A nanobody series against a fungal YjgF-like protein

The target, a YjgF-like protein from fungi: MSSITYQNLPGPVGDCLKPLYATTAKVPVSPTTSLIYITGHIGLDLATGSLVSETPEAEFEAIFKCLDAALKHAGAARGLAQSYRLTSYLVNAEDEKTMQEVFQRLVPGHTPTWCTVLVNAINVKGMRAEITAEGAAFE

The starting binder, a 116-residue nanobody: QLQLVESGGGLVQAGGSMRLSCAASGSIRGYVMGWHRQAPGKQRELVAAIYNDITSYDDSVKGRFTISRDNTKNTVYLQMNSLKVEDTAVYYCARIDPENRMWDYWGQGTQVTVSS

The site combines a short helix bearing target Asp15, Cys16 and Leu17, the following loop at Lys18, Pro19 and Leu20, further loops from Ile42 to Leu51 and at Asn123 and Val124, and Glu130 on a strand. Numbering is sequential along each chain and follows no antibody scheme. From here on, residues belong to the binder unless marked as the target's.

At the start, Val32 of CDR1 and Ala49, Tyr51, Ile54 and Ser56 of CDR2 gather around target Pro19. Framework Leu46 and CDR3 Trp103 hydrogen-bond to target Asp15. Also in CDR3, Met102 rests on target Cys16, and Arg101 forms a salt bridge with target Glu130. All structures and changes in binding are predictions, not measurements. Each step mutates the incumbent, the best design so far, and is compared with it.

1. I96K is predicted to be harmless, with no clear benefit. Ile96 in CDR3 only grazes target Cys16, whereas lysine lies against that residue and hydrogen-bonds to its backbone. Arg101 also gains contacts with target Cys16, Leu17 and Gly40. These additions do not translate into an advantage, and the starting design remains the incumbent.

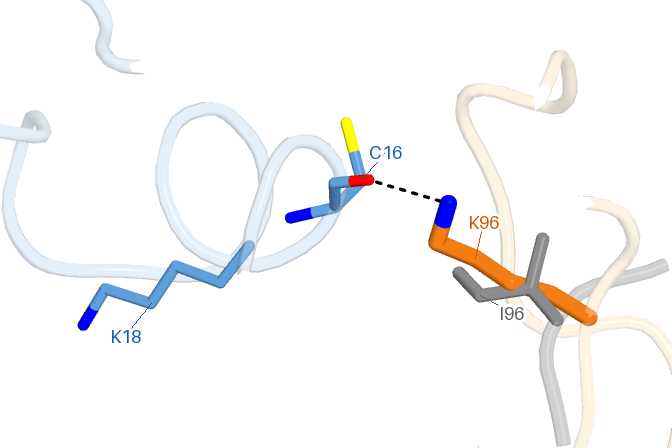
I96K beside target Cys16 and Lys18, with the old side chain in gray, the new one in orange and target residues in blue. The close-ups each come from a single predicted structure, whose polar contacts are dashed; the text follows the consensus of the predictions, so the two can differ.

2. With Y51G and T55V, computed binding goes down sharply. Tyr51 covers target Pro19 and Leu20, while Thr55 is marginal to the interface. The variant cannot be placed reliably on the target and is dropped. Removing an aromatic ring from a nonpolar patch is the likelier cause, although the mutations are not tested apart.

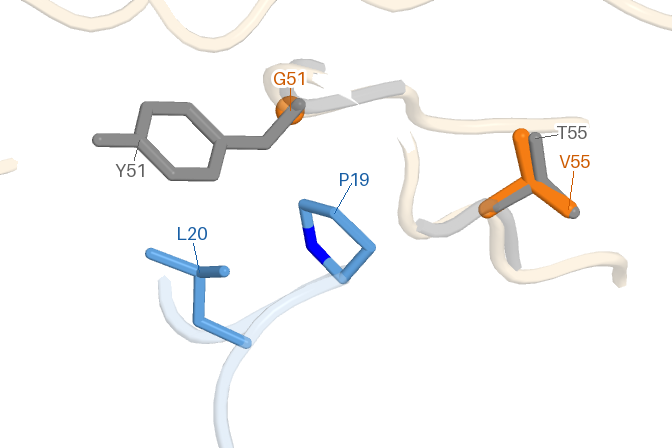
Y51G and T55V, with target Pro19 and Leu20.

3. I54F with T55Y is predicted to destabilize the complex. Phe54 keeps the isoleucine's contact with target Pro19 and extends to target Leu20, while Tyr55 stays as peripheral as the threonine. The contacts do not explain the decline, but they show that touching more nonpolar surface need not help. Neither mutation is kept.

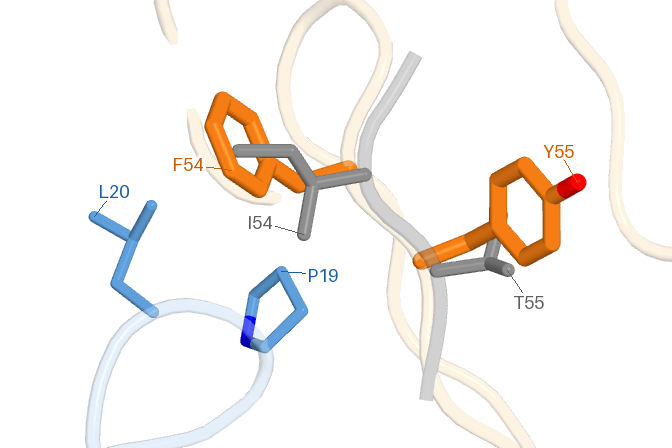
I54F and T55Y near target Pro19 and Leu20.

4. The variant carrying E99G and M102V is predicted to bind more tightly and becomes the incumbent. Position 99 in CDR3 stays at the fringe of target Asn123 and Val124. Val102 meets target Leu51, where methionine lay on target Cys16 and Gly49. Pro98 now reaches target Leu20, and Arg101 exchanges target Val124 for Ile42. Shedding a carboxylate with no firm partner may let the loop settle differently, but either mutation could be responsible.

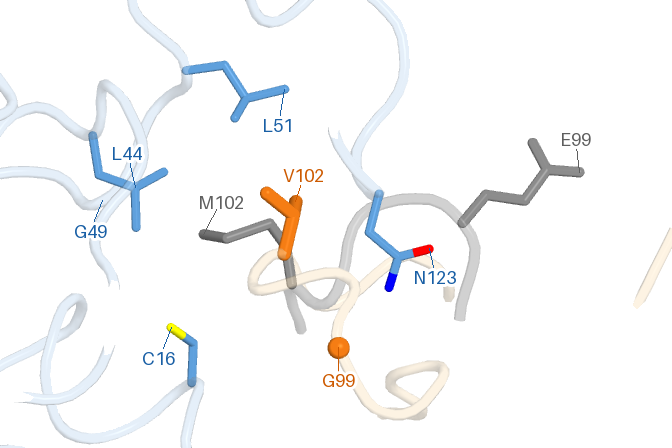
M102V and E99G among target Cys16, Leu44, Gly49, Leu51 and Asn123.

5. Predicted binding is much weaker with S56I and I96Y. In the incumbent, Ser56 sits against target Pro19 and Ile96 against target Cys16. Both replacements are bulkier and may crowd this stretch of the target, though the variant yields no dependable structure in which to check. The incumbent stands.

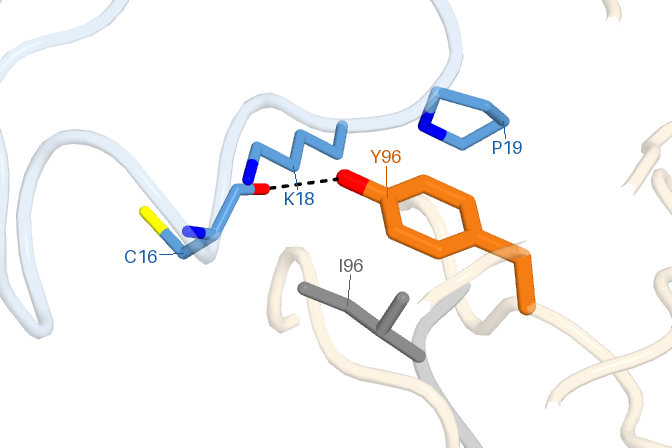
I96Y, with target Cys16, Lys18 and Pro19.

6. Together, I54L, T55L and I96M leave computed binding about level. Leu54 retains target Pro19 and adds Leu20, Leu55 remains at the edge, and Met96 takes over the contact with target Cys16. Arg101 loses target Ile42. These nonpolar replacements appear to be tolerated, but they are not carried forward.

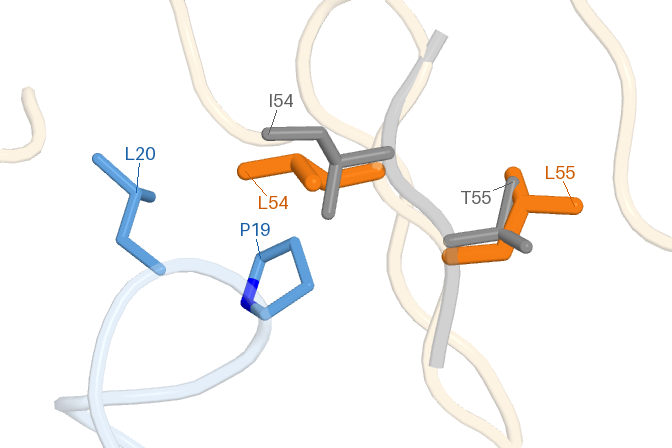
I54L and T55L beside target Pro19 and Leu20.

7. The combination of S56D, G99P and R101K is predicted to be harmful. Asp56 adds a salt bridge to target Lys18, and Pro99 moves against target Asn123. Lys101 preserves the pairing with target Glu130 but trades target Cys16 and Ile42 for Leu17, Tyr21, Thr39 and the Gly40 backbone. Such favorable-looking contacts leave the result unexplained; a stiffer loop or the loss of arginine's broad guanidinium group might contribute. The set is discarded.

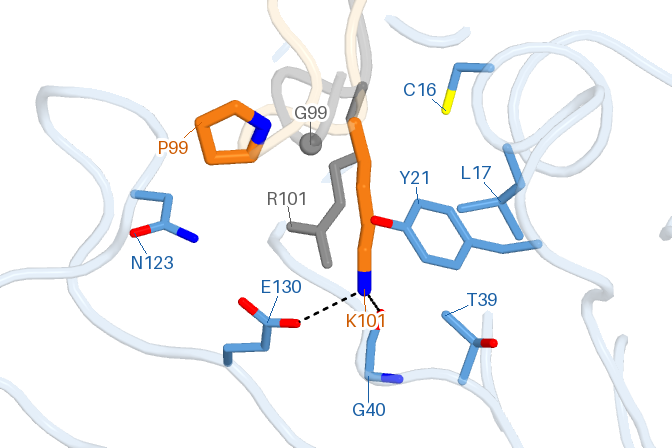
R101K and G99P, with target Cys16, Leu17, Tyr21, Thr39, Gly40, Asn123 and Glu130.

8. V32L, T55F and P98Y are predicted to destabilize the complex severely. Beforehand, Val32 touches target Pro19 and Pro98 touches target Leu20; afterwards, no trustworthy arrangement emerges. Every replacement adds bulk, and removing proline also frees the CDR3 backbone. Either effect could spoil the fit, and the incumbent is retained.

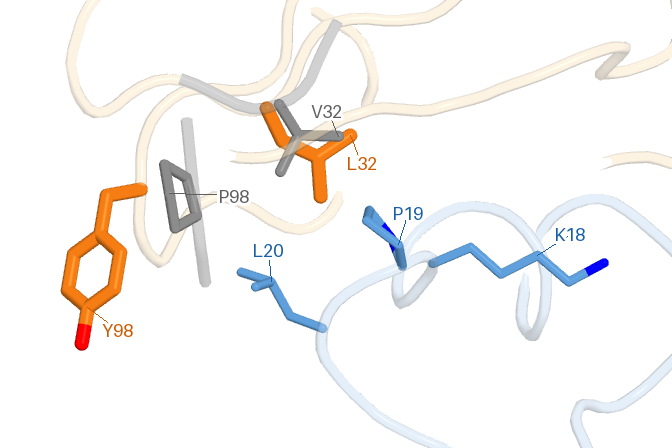
V32L and P98Y near target Lys18, Pro19 and Leu20.

9. With T55W, V102D and W103L, the nanobody is predicted to bind far more weakly. In the incumbent, Val102 leans on target Leu51, and Trp103 only brushes target Asp15 and Cys16. The variant's position is uncertain, so any explanation is tentative, but aspartate would pay a price for giving up water beside a leucine. None of these mutations is adopted.

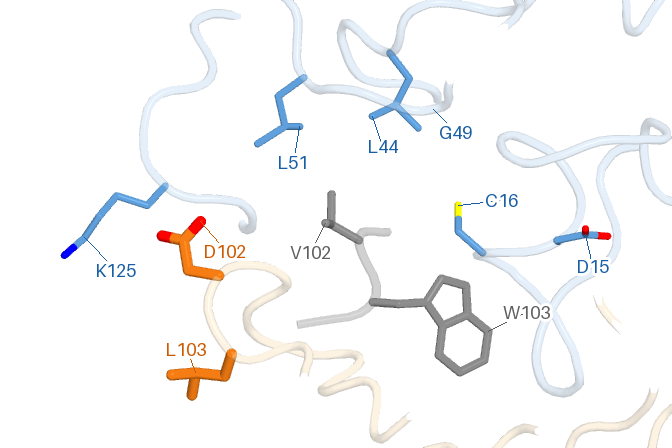
V102D and W103L laid onto the incumbent's pose, with target Asp15, Cys16, Leu44, Gly49, Leu51 and Lys125.

10. Computed binding goes down steeply with G99Y and R101K. Lys101 touches target Val124 but lacks the arginine's salt bridge to target Glu130 and its contacts with target Cys16 and Ile42. Tyr99 finds little to hold. The nanobody shifts, drawing Pro98 off target Leu20 and Val102 off target Leu51. Since lysine keeps the salt bridge in step 7, its loss here probably depends on the accompanying mutations. The incumbent stays.

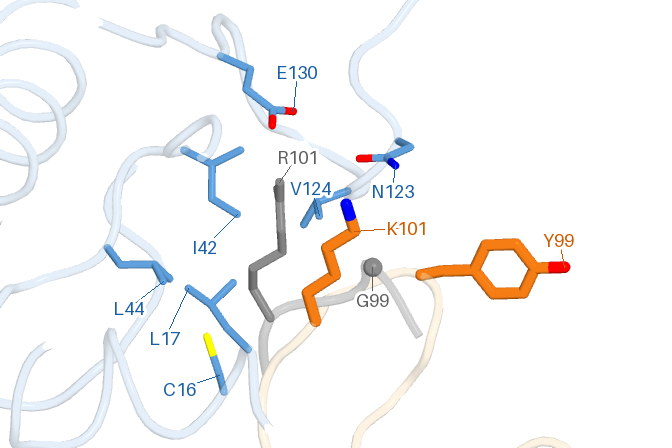
R101K and G99Y among target Cys16, Leu17, Ile42, Leu44, Asn123, Val124 and Glu130.

11. I54V with G99E is predicted to be very harmful. Val54 still meets target Pro19, Glu99 merely skirts target Val124 and Lys125, and Arg101 gains target Val124. These modest changes hardly account for so large a loss. Read with step 4, the result suggests that glutamate suits position 99 poorly, though the shorter side chain at 54 may share the blame. Both are set aside.

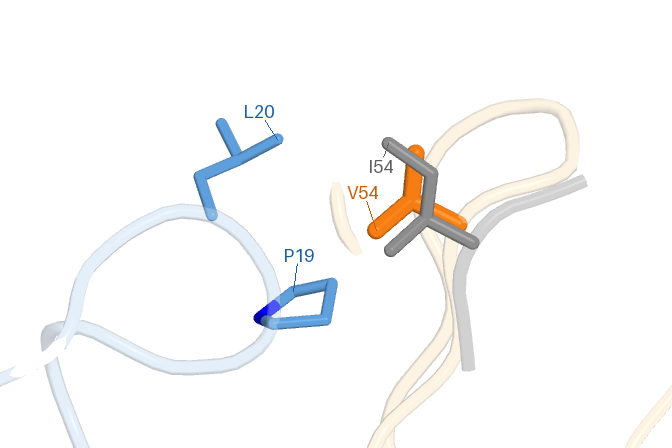
I54V beside target Pro19 and Leu20.

12. A49I alone makes predicted binding much weaker. Ala49 in CDR2 lies just within reach of target Lys18 and Pro19, and the isoleucine variant has no well-defined placement. A branched side chain probably does not fit where the methyl group sits, so a light contact need not mean spare room. Alanine is kept.

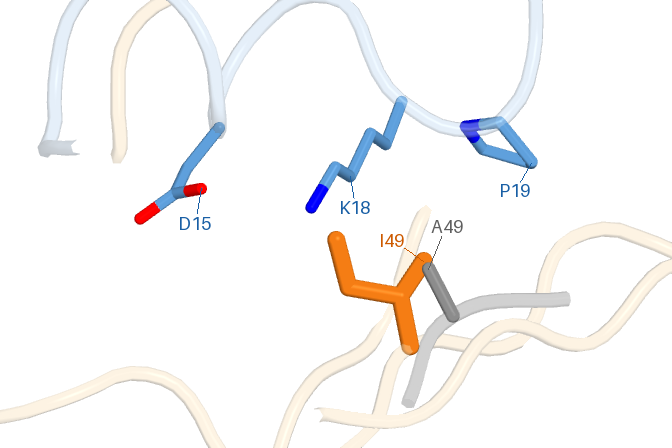
A49I, with target Asp15, Lys18 and Pro19.

13. I96K, now made alongside Gly99 and Val102, is predicted to stabilize the complex and enters the incumbent. A nonpolar contact with target Cys16 gives way to a hydrogen bond to its backbone. Carbonyl oxygens near the end of a helix often lack partners, which may suit lysine's ammonium group. The same bond brings no advantage in step 1, so its value appears to depend on the rest of CDR3.

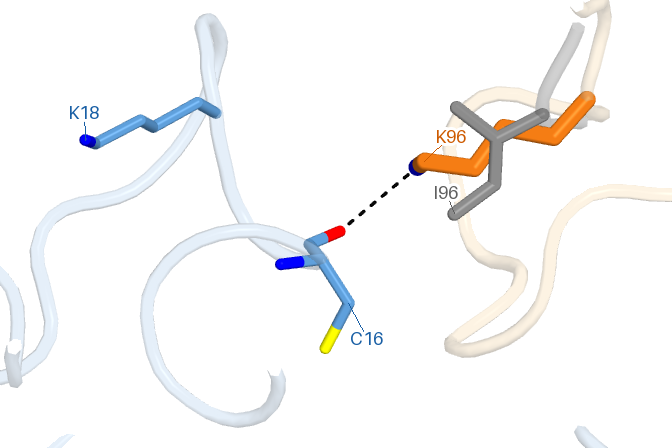
I96K near target Cys16 and Lys18.

14. T55W, G99S and R101V send computed binding far down. The incumbent's Arg101 lies among target Cys16, Leu17, Ile42, Leu44 and Val124, hydrogen-bonds to the backbone of target Gly40 and pairs with target Glu130. Valine retains only target Cys16 and Ile42, and Val102 loses target Leu51. Because Trp55 and Ser99 remain peripheral, losing arginine's reach and charge is the most plausible cause. The variant is dropped.

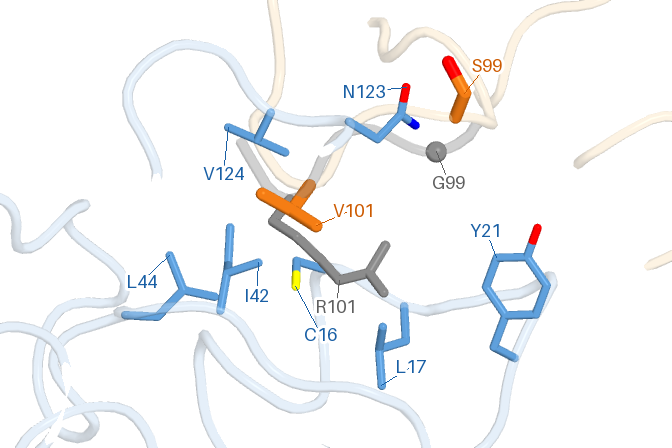
R101V and G99S, with target Cys16, Leu17, Tyr21, Ile42, Leu44, Asn123 and Val124.

15. Pairing V32I with K96D is predicted to destabilize the complex greatly. Ile32 touches target Leu20 as well as Pro19, and Leu46 gains a backbone hydrogen bond to target Asp15. Asp96, however, loses the bond to target Cys16. A short carboxylate cannot donate to a carbonyl and may be repelled by nearby target Asp15, although a cost from Ile32 cannot be excluded. The incumbent is unchanged.

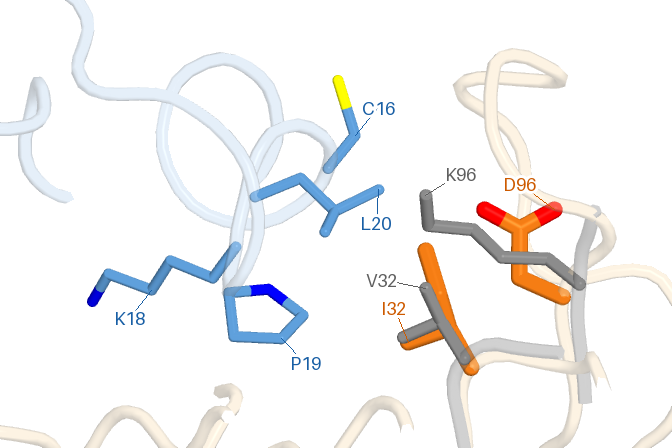
V32I and K96D beside target Cys16, Lys18, Pro19 and Leu20.

16. With P98E, G99N and V102M, predicted binding is stronger, and the variant becomes the incumbent. Glu98 has no stable partner, replacing a proline that by now scarcely meets the target. Asn99 hydrogen-bonds to the backbone of target Asn123, which glycine only approached. Met102 keeps target Leu51 and adds Cys16, Leu44 and Val124. Lys96 gains a bond to the backbone of target Lys18 and Val32 reaches target Leu20, while Arg101 releases target Cys16, Leu17 and Gly40. New hydrogen bonds and fuller nonpolar packing plausibly outweigh those losses, but no single mutation can be credited.

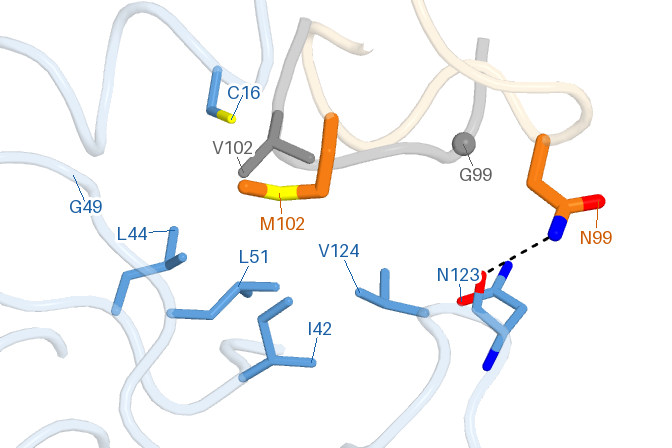
V102M and G99N among target Cys16, Ile42, Leu44, Gly49, Leu51, Asn123 and Val124.

The best design of the series comes from step 16: QLQLVESGGGLVQAGGSMRLSCAASGSIRGYVMGWHRQAPGKQRELVAAIYNDITSYDDSVKGRFTISRDNTKNTVYLQMNSLKVEDTAVYYCARKDENNRMWDYWGQGTQVTVSS

It differs from the start by I96K, P98E and E99N, with position 102 back at methionine. It is predicted to bind far more tightly than the starting design, and its interface is modelled with confidence.

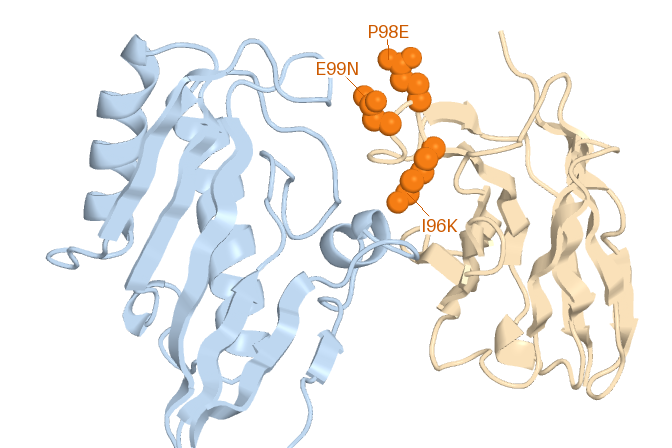
The whole final complex, with the target in pale blue, the binder in pale orange and side chains that differ from the start as orange spheres.

The predictions favor a binder that fits closely around target Pro19 and Leu20, using aromatic Tyr51, aliphatic Val32 and Ile54, and small Ala49 and Ser56. Leucine appears acceptable at 54, while position 55 shows no useful contact in any variant. Framework Leu46 supports this patch at target Asp15 and Lys18, and Gln43 bonds to the backbone of target Ala47.

In CDR3, they favor a long hydrogen-bond donor at 96 for the backbone of target Cys16 and Lys18, and arginine at 101 for target Glu130. Position 99 does best with glycine or with an asparagine that reaches target Asn123. Position 102 suits a nonpolar side chain facing target Leu51, with methionine also reaching target Leu44 and Val124.

The clearest thing to avoid is added bulk at 49. On the less direct evidence of combined mutations, the predictions also disfavor stripping the ring from 51, replacing Arg101, placing acidic residues at 96, 99 or 102, and introducing large aromatic groups at 96, 98 or 99.